The target is the 17 kDa surface antigen of Rickettsia bellii: CQGPGGMNKQGSGTLIGGTAGALLGSQFGGGTGRLAAVGAGALLGAILGNQIGAGMDEQDRKLAELTSQRALEAAPSGSSVQWRNPDNGNYGTVTPSKAYKNNTGQYCREYTQTVVVGGKQQKAYGTACRQPDGQWQVVN

The starting binder is an antibody Fv: VH: QVQLVQSGAEVKKPGASVKVSCKAFGYLTEFNEIHWVRQAPGQGLEWVGWIYPLVDKTKYAQKFQGRVTMTRDTSISTAYMELSRLRSDDTAVYYCARVLGSIGARLMFVWGQGTMVTVSS VL: DIQMTQSPSSVSASVGDRVTIACRASQDISNRLNWYQQRPGKAPQLLIYAASNLQSGVPSRFSGSGSGTDFTLTINSLQPEDFATYYCQQYGSYPWTFGGGTKLEIK

Backbone model:
Amino acid sequence: CQGPGGMNKQGSGTLIGGTAGALLGSQFGGGTGRLAAVGAGALLGAILGNQIGAGMDEQDRKLAELTSQRALEAAPSGSSVQWRNPDNGNYGTVTPSKAYKNNTGQYCREYTQTVVVGGKQQKAYGTACRQPDGQWQVVN
Amino acid sequence: QVQLVQSGAEVKKPGASVKVSCKAFGYLTEFNEIHWVRQAPGQGLEWVGWIYPLVDKTKYAQKFQGRVTMTRDTSISTAYMELSRLRSDDTAVYYCARVLGSIGARLMFVWGQGTMVTVSS
Amino acid sequence: DIQMTQSPSSVSASVGDRVTIACRASQDISNRLNWYQQRPGKAPQLLIYAASNLQSGVPSRFSGSGSGTDFTLTINSLQPEDFATYYCQQYGSYPWTFGGGTKLEIK
Repeated sequence: CQGPGGMNKQGSGTLIGGTAGALLGSQFGGGTGRLAAVGAGALLGAILGNQIGAGMDEQDRKLAELTSQRALEAAPSGSSVQWRNPDNGNYGTVTPSKAYKNNTGQYCREYTQTVVVGGKQQKAYGTACRQPDGQWQVVN
Repeated sequence: QVQLVQSGAEVKKPGASVKVSCKAFGYLTEFNEIHWVRQAPGQGLEWVGWIYPLVDKTKYAQKFQGRVTMTRDTSISTAYMELSRLRSDDTAVYYCARVLGSIGARLMFVWGQGTMVTVSS
Repeated sequence: DIQMTQSPSSVSASVGDRVTIACRASQDISNRLNWYQQRPGKAPQLLIYAASNLQSGVPSRFSGSGSGTDFTLTINSLQPEDFATYYCQQYGSYPWTFGGGTKLEIK
């Protein structure tokens, strides 16, 4: 399945059998679970530029980035995927929207993020496109 | 929705090691830590520590520091707890547990069925 | 470490009775306290989270109250299935610690 509409049905089906901290297969081909590599915070740009998001510690940022990568890769449209930092209690969500293909044939998704740092919430939006190596990068 | 299934009972001699597995099943809506808790026969519950599989990070209770190692294999959705230099007072049921659902600022646990580890000569 | 003192250690009661179990933390944990029920040979099951919130599927005869250091689990109108051991557990700081348990026995 593929394209913007297909993910609603097959994407939801690919989440059969949940896993603790692991993602089951990609909905977009070629990408398998992205393990614990610390990203550059690419999907967190707007959050990190905000006063509340600037208060995220290194583990918060790792969890948020990895969760965003996995949600964009595997989560059904409209499904929220959560993370929680067990050391400080900060948490957040990532909610991707329907996938579409851009002018160059890449899969792209809009997404919303929330973070709660010290009990204060920040919300941001982004659009990300899947790169040839399977990582998602912000484009707007 | 989420179910945790643990490996079977183990009988060990003092000085040996044991490795207990905890495999997660069900719909994934969150990435959270796996906690380990033990209960000696007829006794209360004791927290051992946690592993956060996504970032491969651990925290252990000081009592177990140096004897416990928690690991994971994300390709098969499994967490492990290994306890070394076993003593007779390590005899207990060992449980894994994880947070279930949207938790915000609150914690909720789903528990595995428990693994009995018996240490006797 | 935060010590959790649970009382009584056991209680005998009849079906229909009201039972109250107390849990005291050695320092302020706000509302960061859970209550568990454990039947013999089974894993603990969450009853109450964040001091007073009833977990989904738990009968309304269970209630929790308290904040800070003093917490209470109340069971109104005991049923046969309520005879079990009950534990409080704090998650305000590491290491997470449990009360010593309260065994509820049929009179």

The site considered here includes a helical stretch of the target from Q59 to A74, strand residues V81 to R84 and Y91, and loop residues such as P76, P86 and D87. Numbering runs sequentially along each chain, VH and VL separately. All structures and binding effects below, however plausible, are computed rather than measured. Each mutant is made from the best design so far, the incumbent, and compared with it.

What do VH Y52I, G101H and G104F do to the starting design?

Prediction: The mutant ranks worse. CDR-H2 loses an aromatic ring, and two flexible CDR-H3 glycines become bulky residues. Neither design can be placed reliably on the target, so contacts offer no explanation.

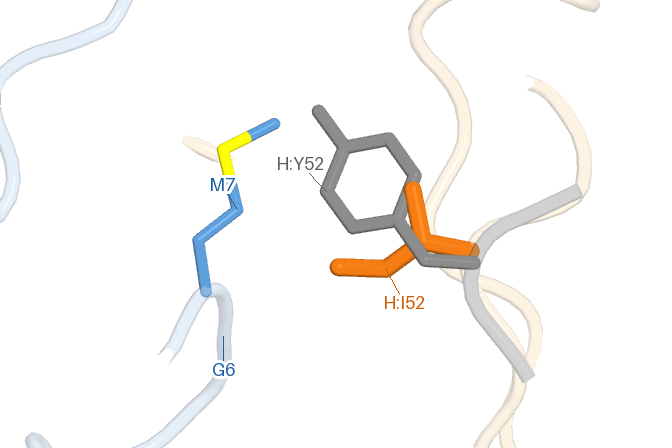
VH Y52I is shown near target G6 and M7, with the old side chain gray, the new one orange and target residues blue. Only one of the repeated predictions is pictured each time, with dashes for its possible hydrogen bonds; the text counts only contacts that most of the models share.

How does VH K59H, in CDR-H2, compare?

Prediction: The ranking hardly moves, and the start remains the incumbent. Exchanging a positive lysine for a mostly neutral histidine leaves the binding mode unresolved.

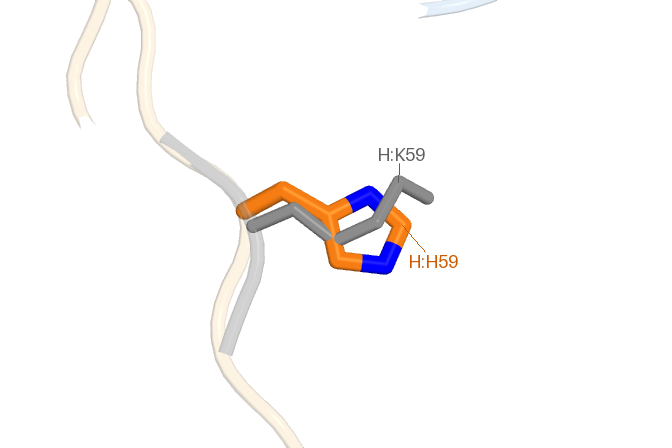
The close-up shows VH K59H.

What follows from VH T29V and E33I in CDR-H1?

Prediction: The predicted effect is negative. Both substitutions replace polar groups with hydrocarbon, but without a dependable pose the loss cannot be traced to an interaction.

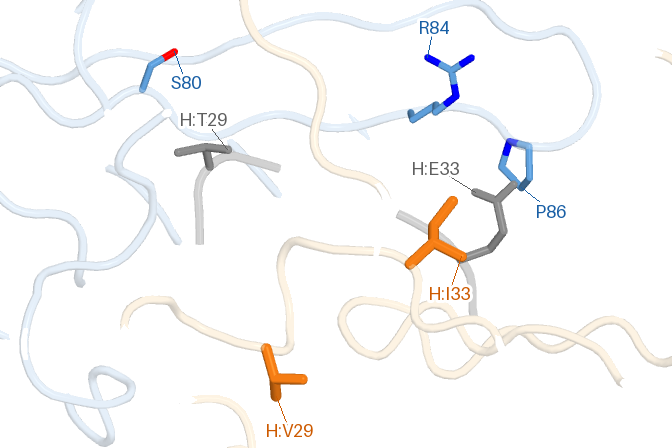
VH E33I and T29V appear with target S80, R84 and P86.

What about VH G26S, in the same loop?

Prediction: The effect is roughly neutral. Serine adds a small polar side chain, the placement stays uncertain, and the substitution is not kept.

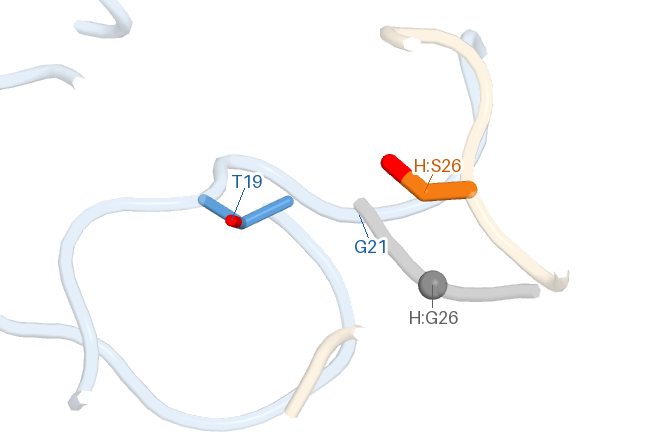
VH G26S is drawn with target T19 and G21.

How does VH F31Q fare together with G104Y?

Prediction: This pair ranks worse. It removes an aromatic ring from CDR-H1 and adds one to CDR-H3, with no trustworthy contacts to show which matters.

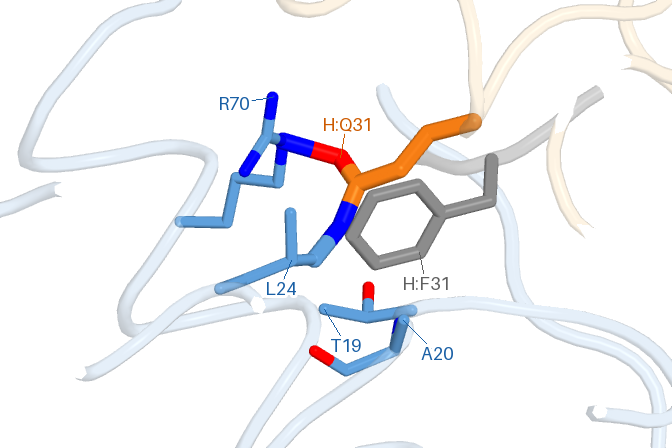
VH F31Q is shown with target T19, A20, L24 and R70.

What is the effect of VH W50D, K59Y and G104V?

Prediction: It is negative, so the start stays in place. CDR-H2 loses a tryptophan and becomes more acidic, while CDR-H3 gains a branched side chain. The complex is again too uncertain to interpret.

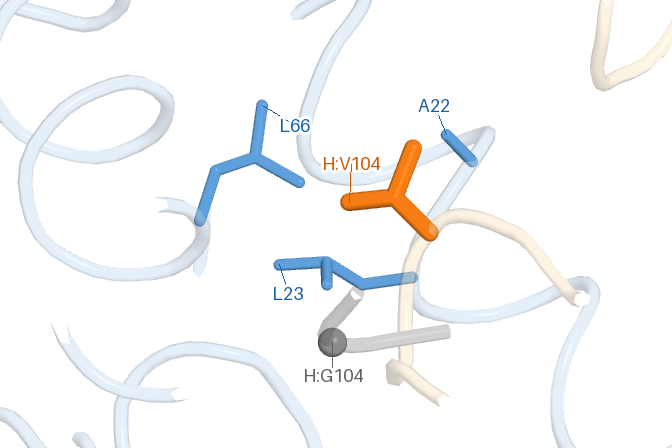
VH G104V appears with target A22, L23 and L66.

Where does a mutant with VH V55I, G101I and R106D rank?

Prediction: It ranks far better and becomes the incumbent. A well-defined pose emerges, with VH I55 in CDR-H2 resting against target Q59, K62 and L63. In CDR-H3, I101 makes a backbone hydrogen bond to target Q82 and lies against target R84 and Y91, while VH D106 has no lasting contact.

Isoleucine plausibly supplies a nonpolar surface that glycine lacks, and removing a positive charge may ease the approach to target R84. The substitutions arrive together, so none can take sole credit.

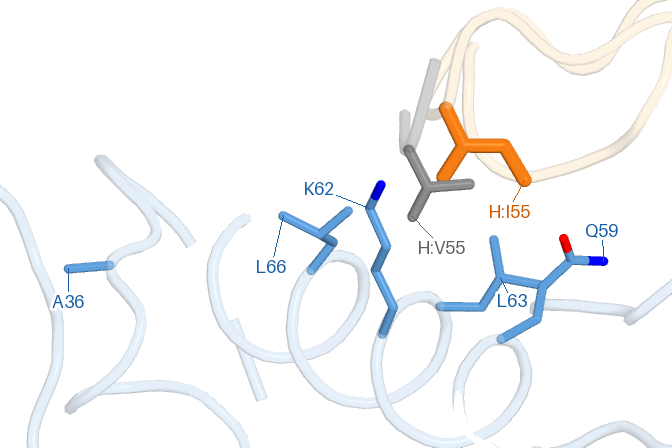
VH V55I is drawn with target Q59, K62, L63 and L66.

What do VH N32E, G104P and A105N do to this incumbent?

Prediction: The rank is about the same, and they are not retained. VH E32 sits against target Q82, which the asparagine only grazed. VH N105 makes a backbone hydrogen bond to target Y91 in place of alanine's packing, and VH position 104 stays unengaged. As the pose shifts, new CDR-H1 contacts may offset losses at target L63, V81 and P86.

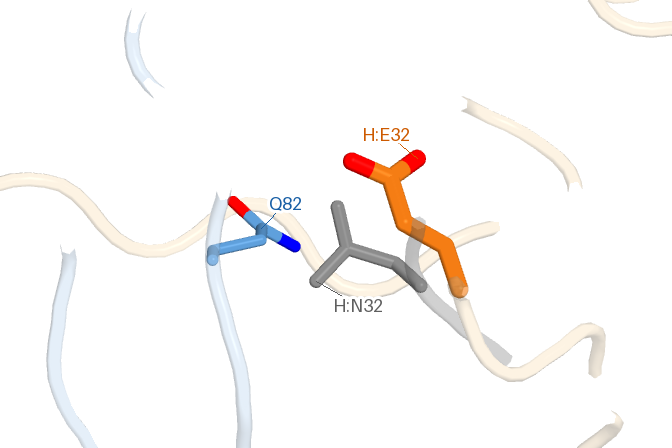
VH N32E is shown with target Q82.

How does VH L100V, in CDR-H3, fare?

Prediction: There is no appreciable change, so the incumbent stands. Leucine only brushes target Q82, whereas valine meets target M7 and I16 in a shifted pose. The salt bridge from VH E30 to target R70 disappears, suggesting an even exchange of contacts.

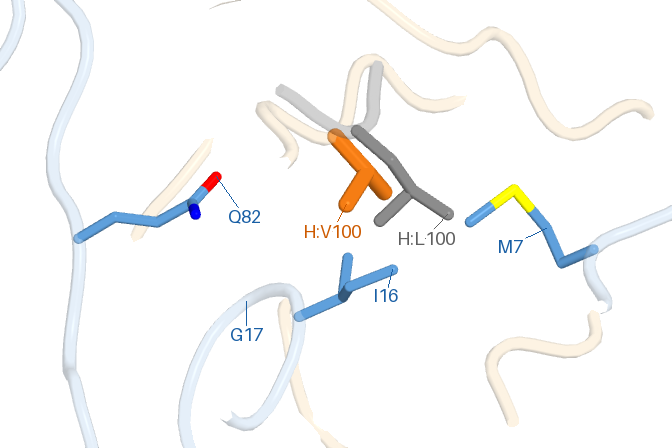
VH L100V appears with target M7, I16, G17 and Q82.

What happens with VH F109D, at the end of CDR-H3?

Prediction: The predicted effect is strongly positive, giving a new incumbent. Neither residue holds a contact with the target, so the benefit is probably indirect, perhaps through loop shape or charge. The binder repositions: VH I55 and K57 reach target P86, and VH V99 gains a backbone hydrogen bond to target Q82. Packing is lost from VH E33, Y52 and I55 to target P86, L63 and K62, respectively.

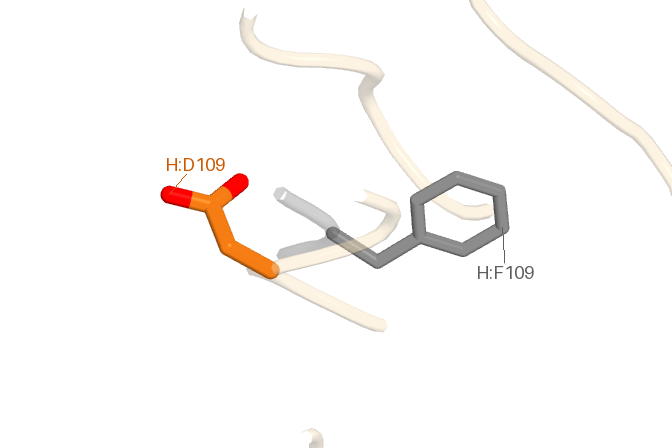
The close-up shows VH F109D.

What comes of combining VH N32Y, L100N and I101E?

Prediction: The mutant ranks far worse and no longer has a reliable pose. VH N32 and L100 only skim target Q82 in the incumbent, but VH I101 hydrogen-bonds to it and nestles among target Q82, R84 and Y91. Burying a charged glutamate there could be costly even beside an arginine, although the other substitutions may contribute.

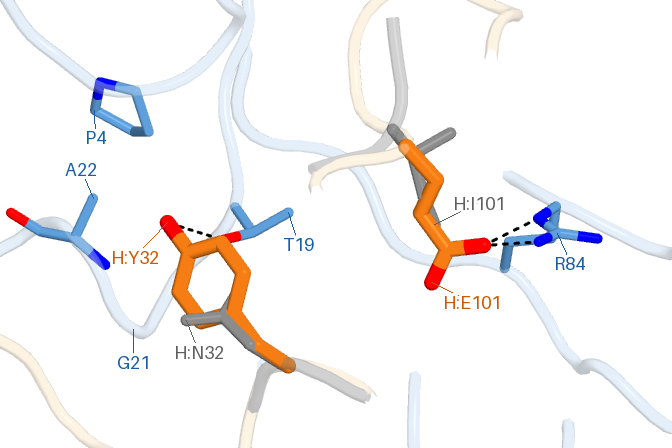
VH I101E and N32Y are drawn with target P4, T19, G21, A22 and R84.

How does VH L100V behave when paired with I103D?

Prediction: The pair ranks better and is carried forward. Valine grazes target Q82 just as leucine does. VH I103 lightly touches target Y91 and Q121, whereas D103 has no persistent partner, and the VH V99 hydrogen bond is lost. These contacts do not explain the gain. Aspartate may suit a largely unengaged position, but it is not tested alone, and the earlier neutral L100V result comes from a different background.

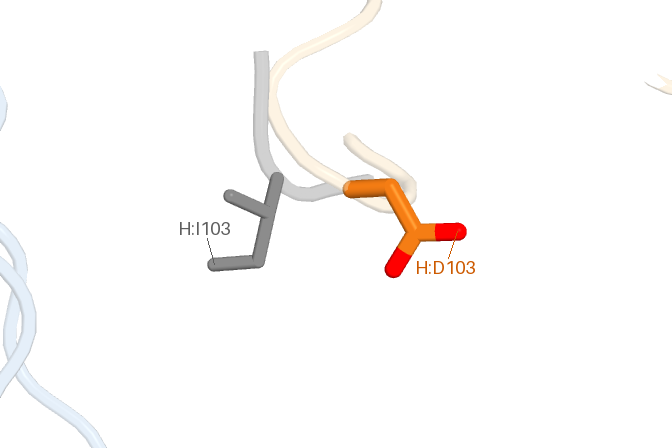
The close-up shows VH I103D.

What does VH F31T do in CDR-H1?

Prediction: Its predicted effect is negative. Phenylalanine lies across target T67, R70 and V81, while threonine keeps T67 and V81 but misses R70. The pose moves, and VH I55 and K57 leave target P86. A large ring seems better able to span the gap between helix and strand.

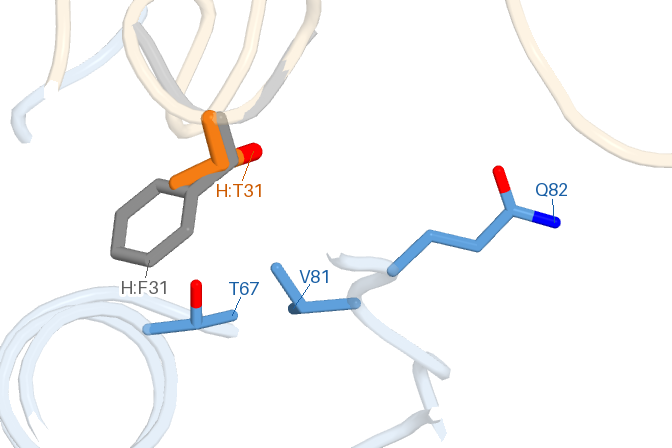
VH F31T is shown with target T67, V81 and Q82.

How do VH L54N, K57W and D106Y compare with the incumbent?

Prediction: Together they rank far worse, and the placement becomes uncertain. In the incumbent, VH L54 leans on target L66, VH K57 touches target P86 and forms a salt bridge with D87, and VH D106 pairs with target R84. Making a hydrophobic contact polar while removing complementary charges is a likely cause, though the shares cannot be separated.

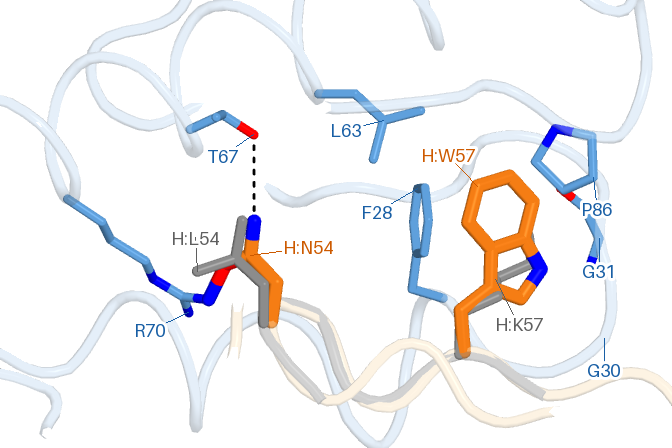
VH K57W and L54N appear with target residues including L63, T67, R70 and P86.

What is the result of VH F31L with I101H?

Prediction: The predicted effect is strongly negative. VH L31 retains target R70 but loses T67 and V81. VH H101 keeps the backbone hydrogen bond to target Q82 and contact with R84 and Y91, yet its packing against Q82 is gone. The shifted pose also breaks the hydrogen bond from VH Y52 to the target R84 backbone. Poorer shape matching at either position could be responsible.

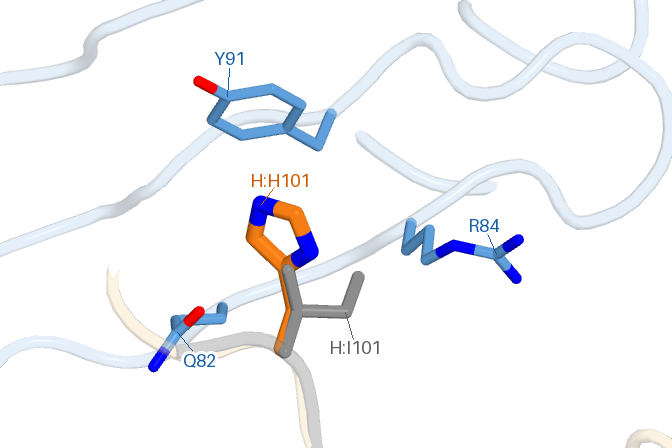
VH I101H is drawn with target Q82, R84 and Y91.

Where do VH I34S, V100L and D106S place the design?

Prediction: It ranks worse. VH S106 merely brushes target R84, where aspartate forms a salt bridge. VH position 100 still grazes target Q82, and VH position 34 stays off the interface. The pose changes, taking VH L28 away from target R70 and A74. The lost charge may matter, as may weaker internal support for CDR-H1 from serine 34.

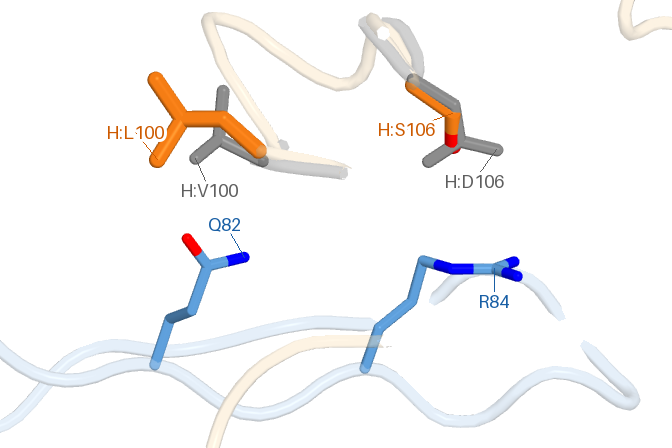
VH D106S and V100L are shown with target Q82 and R84.

What follows from VH L28I in CDR-H1?

Prediction: The mutant ranks worse. Leucine fits against target R70, A74, A75 and V81. Isoleucine keeps the alanines but exchanges the others for target T19 and L24. In the altered pose, VH Y27 leaves target P76 and VH E33 loses its salt bridge to target R84. Since the side chains are isomers, the position of the branch appears to matter.

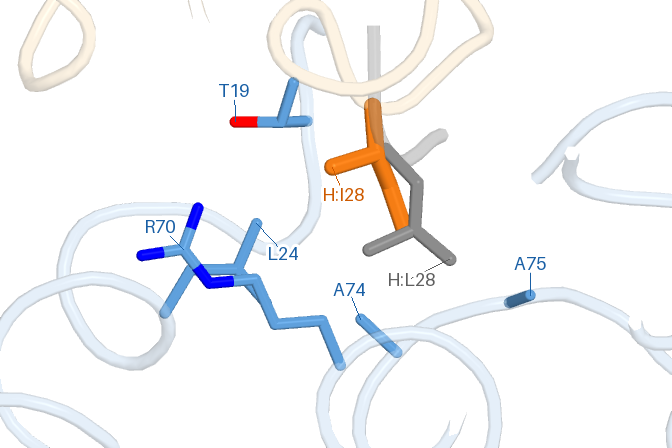
VH L28I appears with target T19, L24, R70, A74 and A75.

What do VH E33D and G104D do?

Prediction: The rank is essentially unchanged, and the incumbent stays. The shorter VH D33 preserves the salt bridge with target R84, and VH D104 hydrogen-bonds to target Y91, as glycine does through its backbone. VH D106 loses its salt bridge, perhaps balanced by added packing from VH F31 and W50.

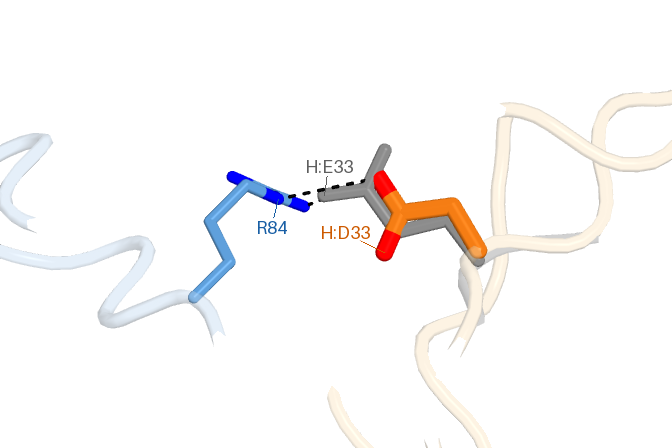
VH E33D is drawn with target R84.

The best design overall carries VH V55I, L100V, G101I, I103D, R106D and F109D, and it ranks far better than the start in predicted binding. Its sequence is: VH: QVQLVQSGAEVKKPGASVKVSCKAFGYLTEFNEIHWVRQAPGQGLEWVGWIYPLIDKTKYAQKFQGRVTMTRDTSISTAYMELSRLRSDDTAVYYCARVVISDGADLMDVWGQGTMVTVSS VL: DIQMTQSPSSVSASVGDRVTIACRASQDISNRLNWYQQRPGKAPQLLIYAASNLQSGVPSRFSGSGSGTDFTLTINSLQPEDFATYYCQQYGSYPWTFGGGTKLEIK

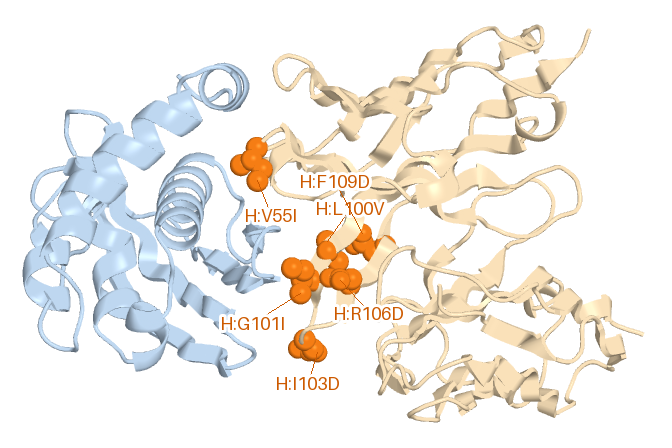
The whole complex is shown with the target pale blue, the binder pale orange and side chains that differ from the start as orange spheres.

The predictions favor an interface carried by the VH loops. In CDR-H1, they prefer leucine at 28 and phenylalanine at 31 against the target surface around R70 and V81, and single substitutions support both choices. VH Y27 covers target P76, VH N32 hydrogen-bonds to target Q82, and either acidic residue at VH 33 can pair with target R84.

In CDR-H2, the modelled interface gathers W50, Y52, I55 and K57 around target P86. Hydrophobic VH L54 meets target L66, VH Y52 bonds to the target R84 backbone, and positive VH K57 complements target D87.

In CDR-H3, the favored pattern is isoleucine at 101 against target Q82, R84 and Y91, a hydrogen bond from VH 104 to target Y91, and aspartates at VH 103, 106 and 109. Of these, only D109 is tested alone, and it helps without a steady target contact. The VH D106 salt bridge appears replaceable when other contacts compensate.

The predictions argue against changing the branching at VH 28 or shrinking VH 31. With less certainty about individual causes, they also disfavor combinations that make VH 101 polar or strip CDR-H2 of its hydrophobic and charged contacts.